# Varying a minibinder against a HEPN domain-containing protein

The target is a HEPN domain-containing protein from Oscillospiraceae.

Target sequence: MGDSLRYKDWFEKAAHDLRGAEILMEHDGGNDLVAFHCQQAMEKMLKGWLLKTTGELLDGHSLVFLCRKATAAGAPLKGNLRDCAYVNQFYIETRYPSDSYMPVSEGEARDCMDAARKLMELLA

Starting binder sequence: MKTLLERAREEAARYLAAGELPALRIARDGEPVIQYFDGMSREYFEEQLEEFLDGLEAVRAADQ

Folding the sequences together gives this model.
Amino acid sequence: MGDSLRYKDWFEKAAHDLRGAEILMEHDGGNDLVAFHCQQAMEKMLKGWLLKTTGELLDGHSLVFLCRKATAAGAPLKGNLRDCAYVNQFYIETRYPSDSYMPVSEGEARDCMDAARKLMELLA
Amino acid sequence: MKTLLERAREEAARYLAAGELPALRIARDGEPVIQYFDGMSREYFEEQLEEFLDGLEAVRAADQ
Repeated sequence: MGDSLRYKDWFEKAAHDLRGAEILMEHDGGNDLVAFHCQQAMEKMLKGWLLKTTGELLDGHSLVFLCRKATAAGAPLKGNLRDCAYVNQFYIETRYPSDSYMPVSEGEARDCMDAARKLMELLA
Repeated sequence: MKTLLERAREEAARYLAAGELPALRIARDGEPVIQYFDGMSREYFEEQLEEFLDGLEAVRAADQ
């Protein structure tokens, strides 16, 4: 039947993604994976927050869309739309490898981690 | 007078017409940037372009 309708499950899975990104960053596990899991953490946190606040579970991976919805619903996300637009660019489709993906620098991975930590704290 | 989004769409069209496929990204401070890397395909450029334009519009709206 798919996705959980318990907002705490979404918060728990967001924390799992963030912890995963932290471990990967600490162990040189791939800047692209760090950034991806930061995107996943933010996505799940936003979905959980919206589910808690509005009762609806939104679909999709767009951090910009989710952030707009959360802000309209009263989330304290002033200034975070830029972070969402930034991290959104690092979402990895579940496709097979191709010659058309963008490399991720260590600095970019750190920026994604900072953005994810900040958003998680604001919505906690 | 053209909006920022209208100018960005025109520039993207020029890249496509010229066969140039830069990554169009938004820096963390919201500024649009251009990055080149090996292996950019037309398909990937077109996919990231729509996300880039949506993000640019969102950042612009947040500044108002």

All structures and binding effects described here come from computation rather than measurement.

## 1. Phe37Ile

What does Phe37Ile do to a binder loop whose aromatic ring rests against target Tyr101, Met102 and Pro103?

The substitution is predicted to be neutral, so the starting design remains the running best. Ile37 keeps only the Met102 contact, which suggests that the ring's wider reach adds little.

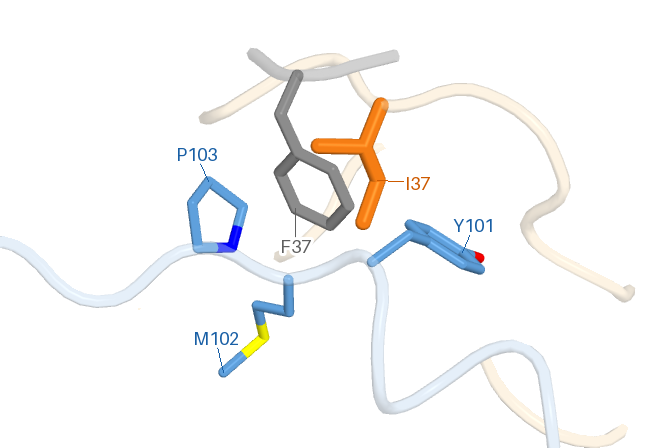
Phe37Ile, with the old side chain in gray, the new one in orange, and target Tyr101, Met102 and Pro103 in blue. Throughout, dashed lines are the polar contacts of just the one model drawn; the discussion ignores those that don't recur across predictions.

## 2. Asp63Glu

Asp63, at the end of the binder's second helix, forms a salt bridge with target Arg82. What happens when Asp63Glu lengthens the side chain?

Predicted binding is weaker, and the variant is dropped. It cannot be placed reliably on the target, so no contacts explain the loss, but preserving the charge is evidently not enough.

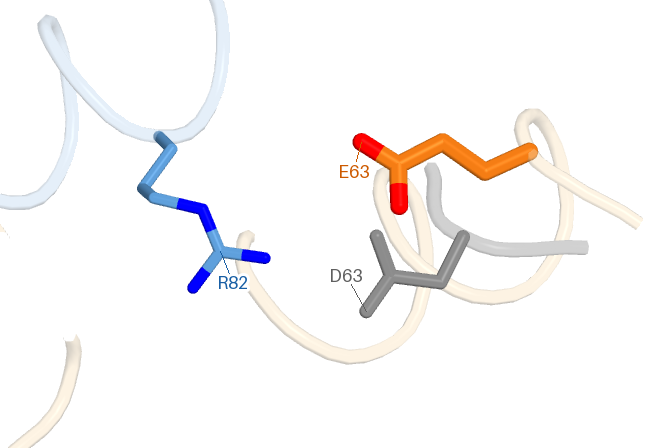
Asp63Glu beside target Arg82.

## 3. Arg28Asn + Ala58Met

Binder loop residue Arg28 forms salt bridges with target Asp83, Asp111 and Asp114 and touches Tyr86 and Ala115. Ala58, in the binder's second helix, meets target Leu81. How does Arg28Asn + Ala58Met fare?

The pair is inferior by the score and is set aside. Its position on the target is uncertain, and neither substitution can be blamed individually.

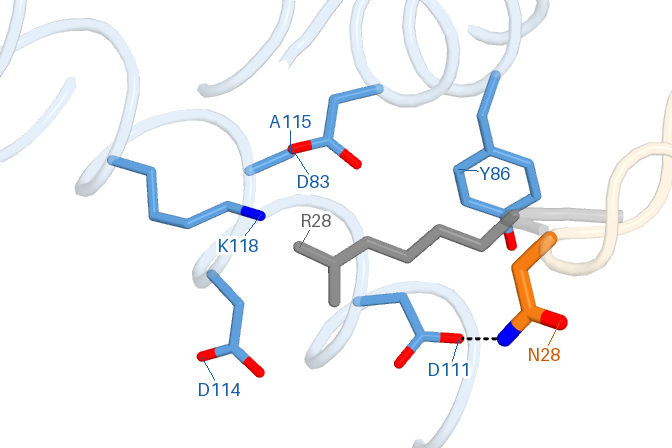
Arg28Asn with target Asp83, Tyr86, Asp111 and Asp114.

## 4. Glu51Val

Glu51, in the binder's second helix, has no stable contact with the target. What comes of Glu51Val?

The modelled interaction gets stronger, and this variant becomes the running best. Val51 rests against target Gln89, probably offering a more compact, easily buried surface than a flexible acid. Elsewhere, binder Arg25 gains a salt bridge to target Glu93 and binder Tyr44 reaches target Ile92, while binder Arg28 loses its bridges to Asp111 and Asp114.

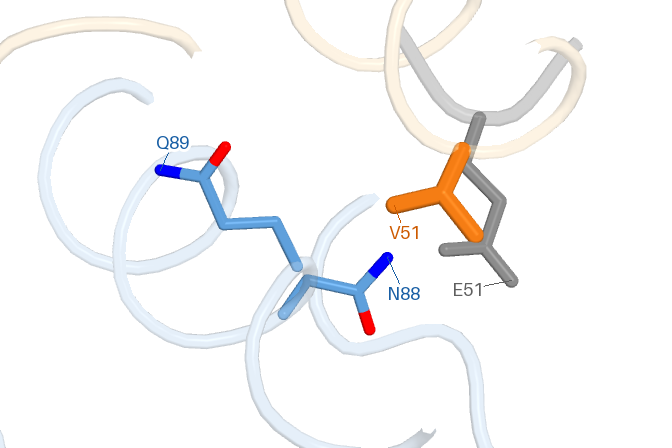
Glu51Val next to target Asn88 and Gln89.

## 5. Tyr44Asn + Glu57Lys

In the binder's second helix, Tyr44 lies against target Ile92, Glu93, Tyr96 and Ser100 and hydrogen-bonds to Glu93, while Glu57 only grazes target Arg68. What is the effect of Tyr44Asn + Glu57Lys?

Predicted binding is far weaker, and the running best stands. Asn44 just brushes target Asp99 and Ser100, and Lys57 remains as peripheral as the glutamate. Losing the ring's packing is the likelier cause, although the two substitutions are not separated here.

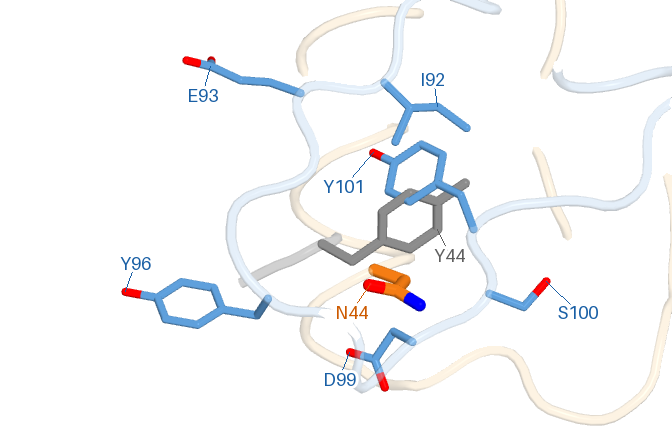
Tyr44Asn among target Ile92, Glu93, Tyr96, Asp99 and Ser100.

## 6. Leu4Arg

Leu4 sits in the binder's first helix without consistently touching the target. What does Leu4Arg do?

It is predicted to improve binding and joins Glu51Val in the running best. Arg4 lies near target Arg82, a like charge that would ordinarily repel it, and binder Tyr44 loses contact with target Ser100. These contacts do not explain the gain.

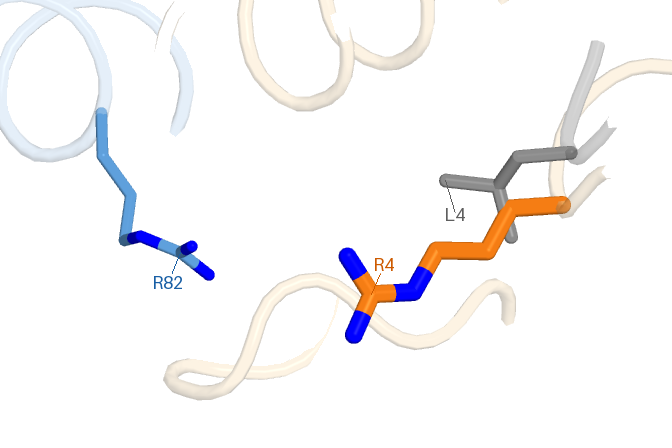
Leu4Arg and target Arg82.

## 7. Tyr44Leu

Binder Tyr44 now touches target Ile92, Tyr96 and Tyr101 and hydrogen-bonds to Glu93. How does the aliphatic replacement Tyr44Leu compare?

The modelled interaction gets weaker, so tyrosine stays. Leu44 still meets both target tyrosines but gives up Ile92 and the hydrogen bond. Binder Val51 picks up contact with Ile92, apparently without making up the difference. Hydrophobicity alone seems insufficient at position 44.

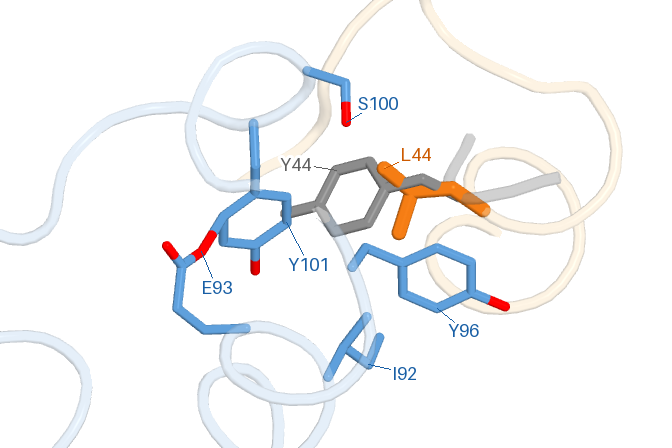
Tyr44Leu with target Ile92, Glu93, Tyr96 and Tyr101.

## 8. Tyr44Glu

What if Tyr44Glu puts an acid in place of that same binder ring, next to target Ile92, Glu93, Tyr96 and Tyr101?

This substitution is predicted to be deleterious and is not kept. Glu44 retains only the contact with Tyr96. A carboxylate lacks the ring's broad face and cannot normally donate a hydrogen bond to Glu93, which may account for the loss.

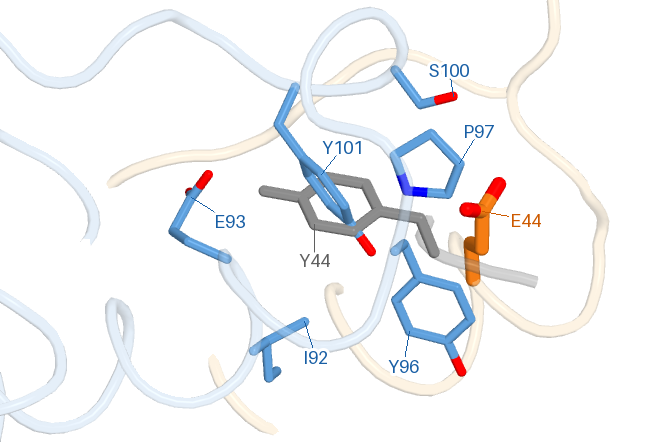
Tyr44Glu amid target Ile92, Glu93, Tyr96 and Tyr101.

## 9. Arg28Tyr + Ala62Tyr

Binder Arg28 pairs with target Asp83 and leans on Tyr86 and Asp111. Ala62, late in the binder's second helix, lightly touches target Leu81 and Arg82. What follows from Arg28Tyr + Ala62Tyr?

By the score, the variant is inferior, leaving the running best unchanged. Tyr28 preserves the packing but replaces the salt bridge with a hydrogen bond, and Tyr62 lies against target Gly79 and Arg82. Binder Asp29 loses its backbone hydrogen bond to Arg82. The added bulk may disturb this region, though either substitution could be responsible.

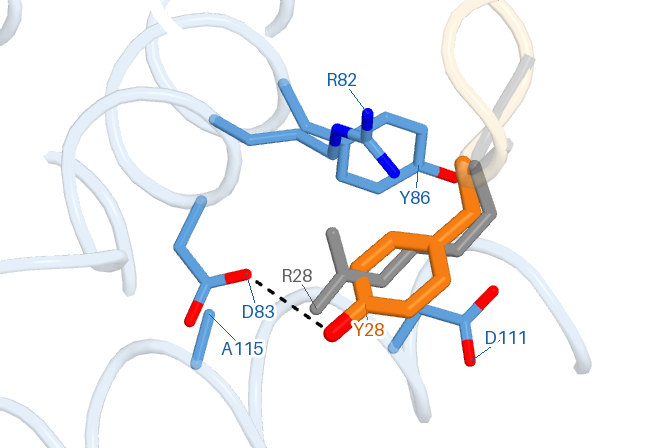
Arg28Tyr near target Arg82, Asp83, Tyr86 and Asp111.

## 10. Asp63Ile

How does the binder respond when Asp63Ile replaces its salt-bridge partner for target Arg82 with a branched hydrocarbon?

Predicted binding becomes much weaker, and aspartate is retained. Ile63 hardly reaches Arg82, and the backbone hydrogen bond from binder Asp29 to that arginine also disappears. The likely cost is that a charged target group loses polar partners and gets little in return.

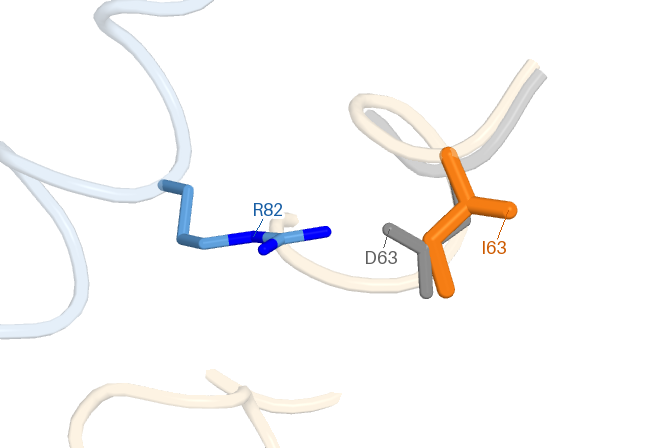
Asp63Ile alongside target Arg82.

## 11. Asp63Ser

What about Asp63Ser, which exchanges the same binder acid facing target Arg82 for a small, neutral, polar side chain?

It is predicted to impair binding, though less than isoleucine, and is also dropped. Ser63 hydrogen-bonds to Arg82, while binder Asp29 again loses its backbone bond. A hydroxyl seems to replace the salt bridge only in part. Taken with Asp63Glu, this suggests that both charge and length matter.

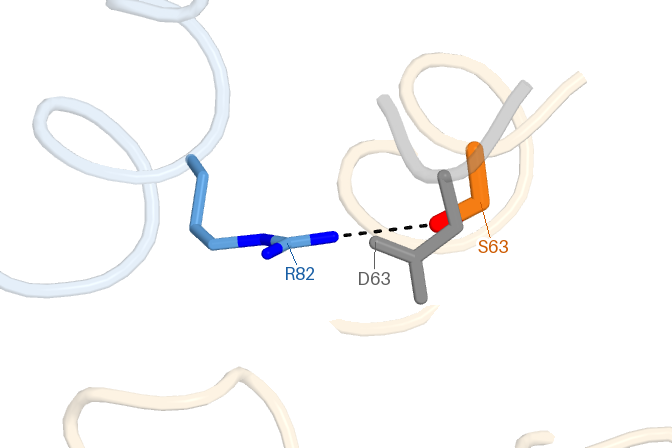
Asp63Ser with target Arg82.

## 12. Phe37Ala

In the running best, binder Phe37 rests on target Ser100 and Tyr101. What happens when Phe37Ala trims it to a methyl group?

Predicted binding is stronger, and the substitution is carried forward. Ala37 still touches Tyr101, binder Gly39 and Ser41 gain backbone hydrogen bonds to that residue, and binder Tyr44 reaches target Ser98. A small side chain may let the two loops settle together, which would fit the lack of benefit from the still bulky isoleucine.

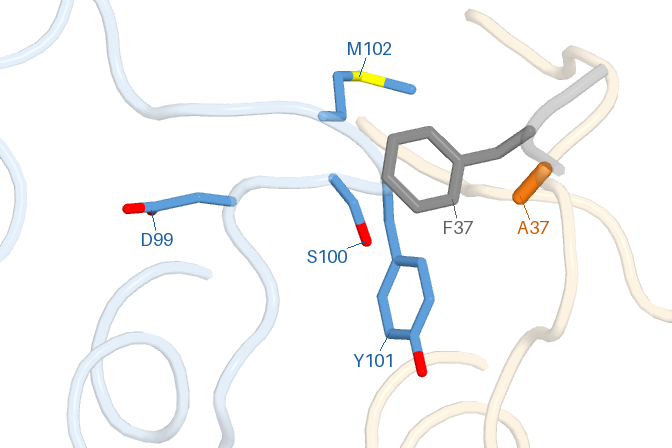
Phe37Ala by target Asp99, Ser100, Tyr101 and Met102.

## 13. Ala23Glu + Ile26Val

On the binder's first strand, Ala23 touches target Tyr101 and Met102, and Ile26 makes a backbone hydrogen bond to target Gln89. Where does Ala23Glu + Ile26Val lead?

The modelled interaction gets much weaker, and neither substitution is kept. Val26 preserves the backbone bond. Glu23 hydrogen-bonds to the target loop but approaches the like charge of target Glu93, while binder Gly39, Met40 and Ser41 lose their contacts with Tyr101. Crowding and repulsion at position 23 are plausible causes, although Val26 cannot be excluded.

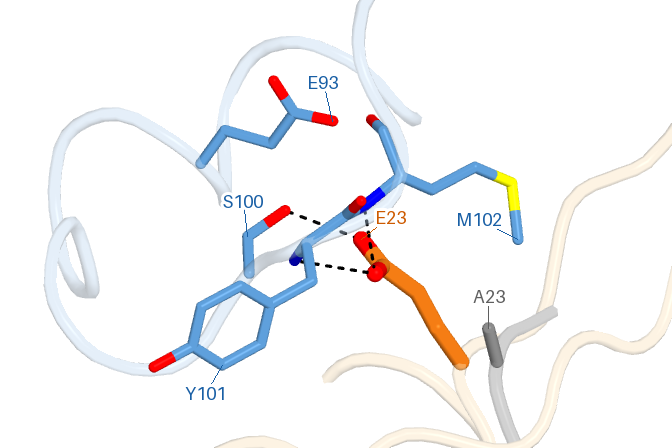
Ala23Glu with target Glu93, Ser100, Tyr101 and Met102.

## 14. Arg28Asp

Binder Arg28 still bridges to target Asp83 and lies against Tyr86 and Asp111. What does reversing its charge with Arg28Asp do?

The substitution is predicted to be strongly deleterious, so arginine stays. No dependable bound arrangement emerges. Repulsion from target Asp83, Asp111 and Asp114 is a reasonable inference, but it rests on the arginine's surroundings in earlier models.

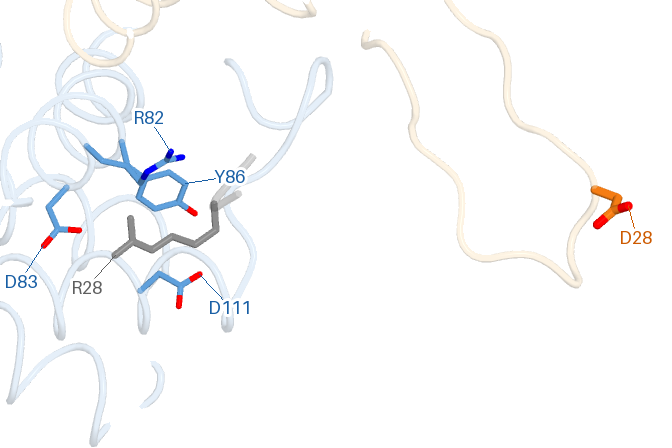
Arg28Asp, laid onto the earlier design's pose, with target Arg82, Asp83, Tyr86 and Asp111.

## 15. Arg28Asn

How does Arg28Asn behave alone, placing a neutral amide where the binder's arginine meets target Asp83, Tyr86 and Asp111?

Predicted binding is essentially unchanged, and the running best keeps arginine. Asn28 loses the salt bridge but touches Tyr86 and Asp111 and hydrogen-bonds to the latter. Binder Ile26 and Val59 add packing against target Gln89 and Arg82, respectively. Positive charge thus appears dispensable in this background, even though negative charge is poorly tolerated.

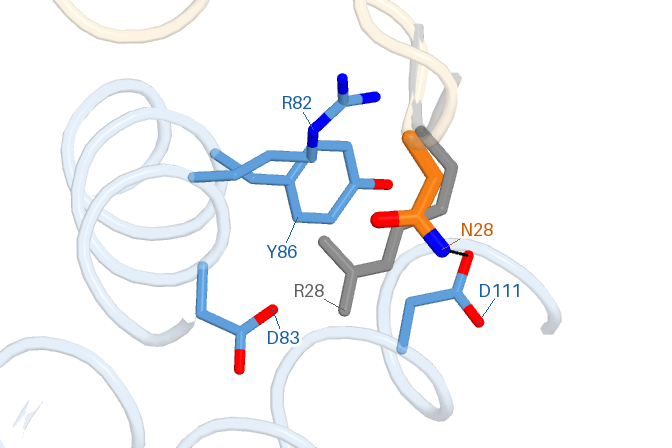
Arg28Asn beside target Arg82, Asp83, Tyr86 and Asp111.

## 16. Ala23Gln + Ala62Trp

Binder Ala23 sits against target Tyr101 and Met102, and binder Ala62 skims target Leu81 and Arg82. What results from enlarging both with Ala23Gln + Ala62Trp?

The variant is far inferior by the score and is discarded. Gln23 keeps the alanine's partners and Trp62 lies on Arg82, but binder Asp29 and Ser41 lose their backbone hydrogen bonds to the target. Both sites may have little room to spare, as the earlier pairs also suggest, though neither has been changed alone.

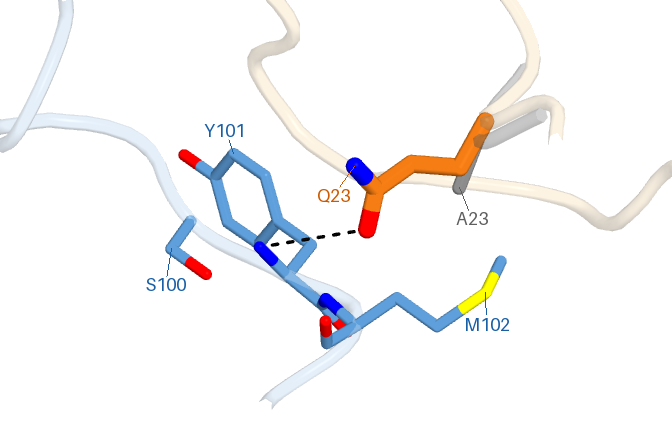
Ala23Gln near target Ser100, Tyr101 and Met102.

## 17. Tyr44Glu + Gln48Ile

Binder Tyr44 contacts target Ile92, Glu93, Tyr96, Ser98 and Tyr101. One helical turn along, Gln48 touches target Ile92 and hydrogen-bonds to Glu93 and the backbone of Gln89. How does Tyr44Glu + Gln48Ile compare?

The pair is predicted to impair binding, and the running best holds. Glu44 touches Tyr96 and hydrogen-bonds to Ser98, while Ile48 keeps only Ile92. Both hydrogen bonds to Glu93 are gone, which probably contributes. Since Tyr44Glu is already unfavorable alone, the effect of Ile48 remains unclear.

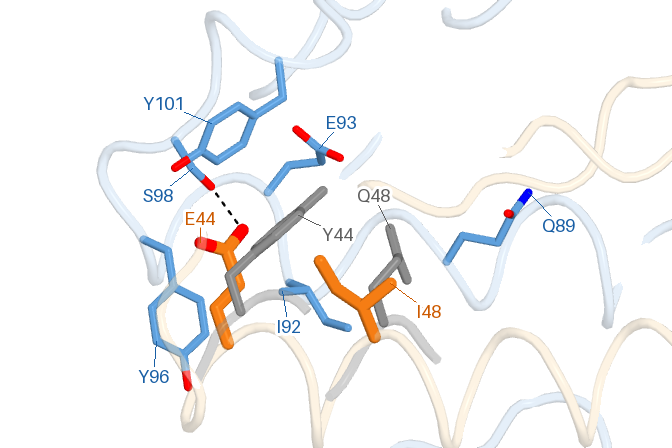
Tyr44Glu + Gln48Ile with target Gln89, Ile92, Glu93, Tyr96, Ser98 and Tyr101.

## 18. Ala12Ile + Ala58Met

Ala12, in the binder's first helix, makes no lasting target contact, while binder Ala58 touches target Val64 and Leu81. What does Ala12Ile + Ala58Met bring?

The pair is predicted to be beneficial and enters the running best. Met58 keeps both contacts and extends to target Cys67 and Ala85, while Ile12 still has no steady partner on the target. Flexible methionine plausibly covers this hydrophobic patch more fully, but Ile12 could contribute through the binder's own fold.

Met58 also appears in the unfavorable variant 3, together with an Arg28Asn substitution that is neutral in variant 15, so these effects may depend on the surrounding sequence.

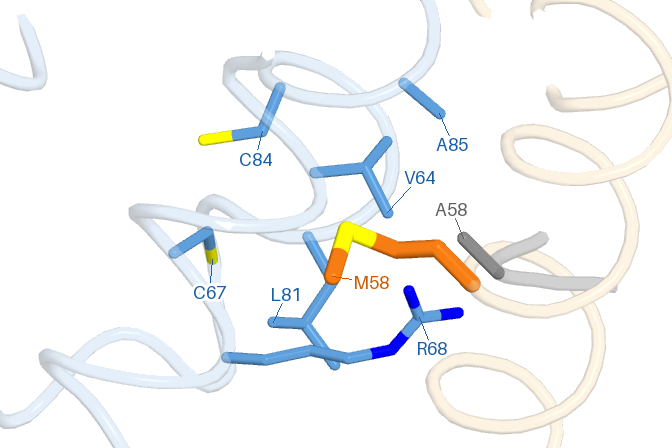
Ala58Met with target Val64, Cys67, Leu81 and Ala85.

## The best design in the series

The top-ranked design carries Leu4Arg + Ala12Ile + Phe37Ala + Glu51Val + Ala58Met. Its predicted binding is far stronger than that of the starting design, and its interface is modelled with confidence.

Final binder sequence: MKTRLERAREEIARYLAAGELPALRIARDGEPVIQYADGMSREYFEEQLEVFLDGLEMVRAADQ

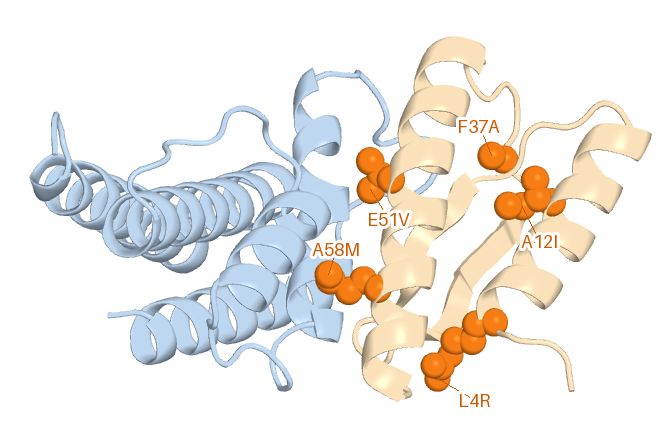
The whole final complex, with the target in pale blue, the binder in pale orange and side chains that differ from the start as orange spheres.

## What this target wants from a binder

Along the binder's second helix, the predictions favor tyrosine at 44, where it packs among target Ile92, Tyr96 and Tyr101 and hydrogen-bonds to Glu93. They also favor a compact nonpolar valine at 51 against target Asn88 and Gln89, and a short acid at 63 paired with target Arg82. Methionine at 58 covers the target's hydrophobic patch around Val64 and Leu81, although its benefit is seen only together with Ile12.

Near target Tyr101 and Met102, the predictions favor a small residue at binder position 37, apparently allowing the neighboring backbone to form hydrogen bonds. Position 28 accepts arginine or asparagine beside the target's cluster of aspartates. Binder Arg25 bridges to target Glu93 and Glu108 but is never varied, and the preference for arginine at binder position 4 remains unexplained.

The predictions argue against aspartate at 28, against replacing Asp63 even with glutamate, and against trading Tyr44 for an aliphatic or acidic side chain. More tentatively, because the evidence comes from paired substitutions, they favor keeping binder positions 23 and 62 small.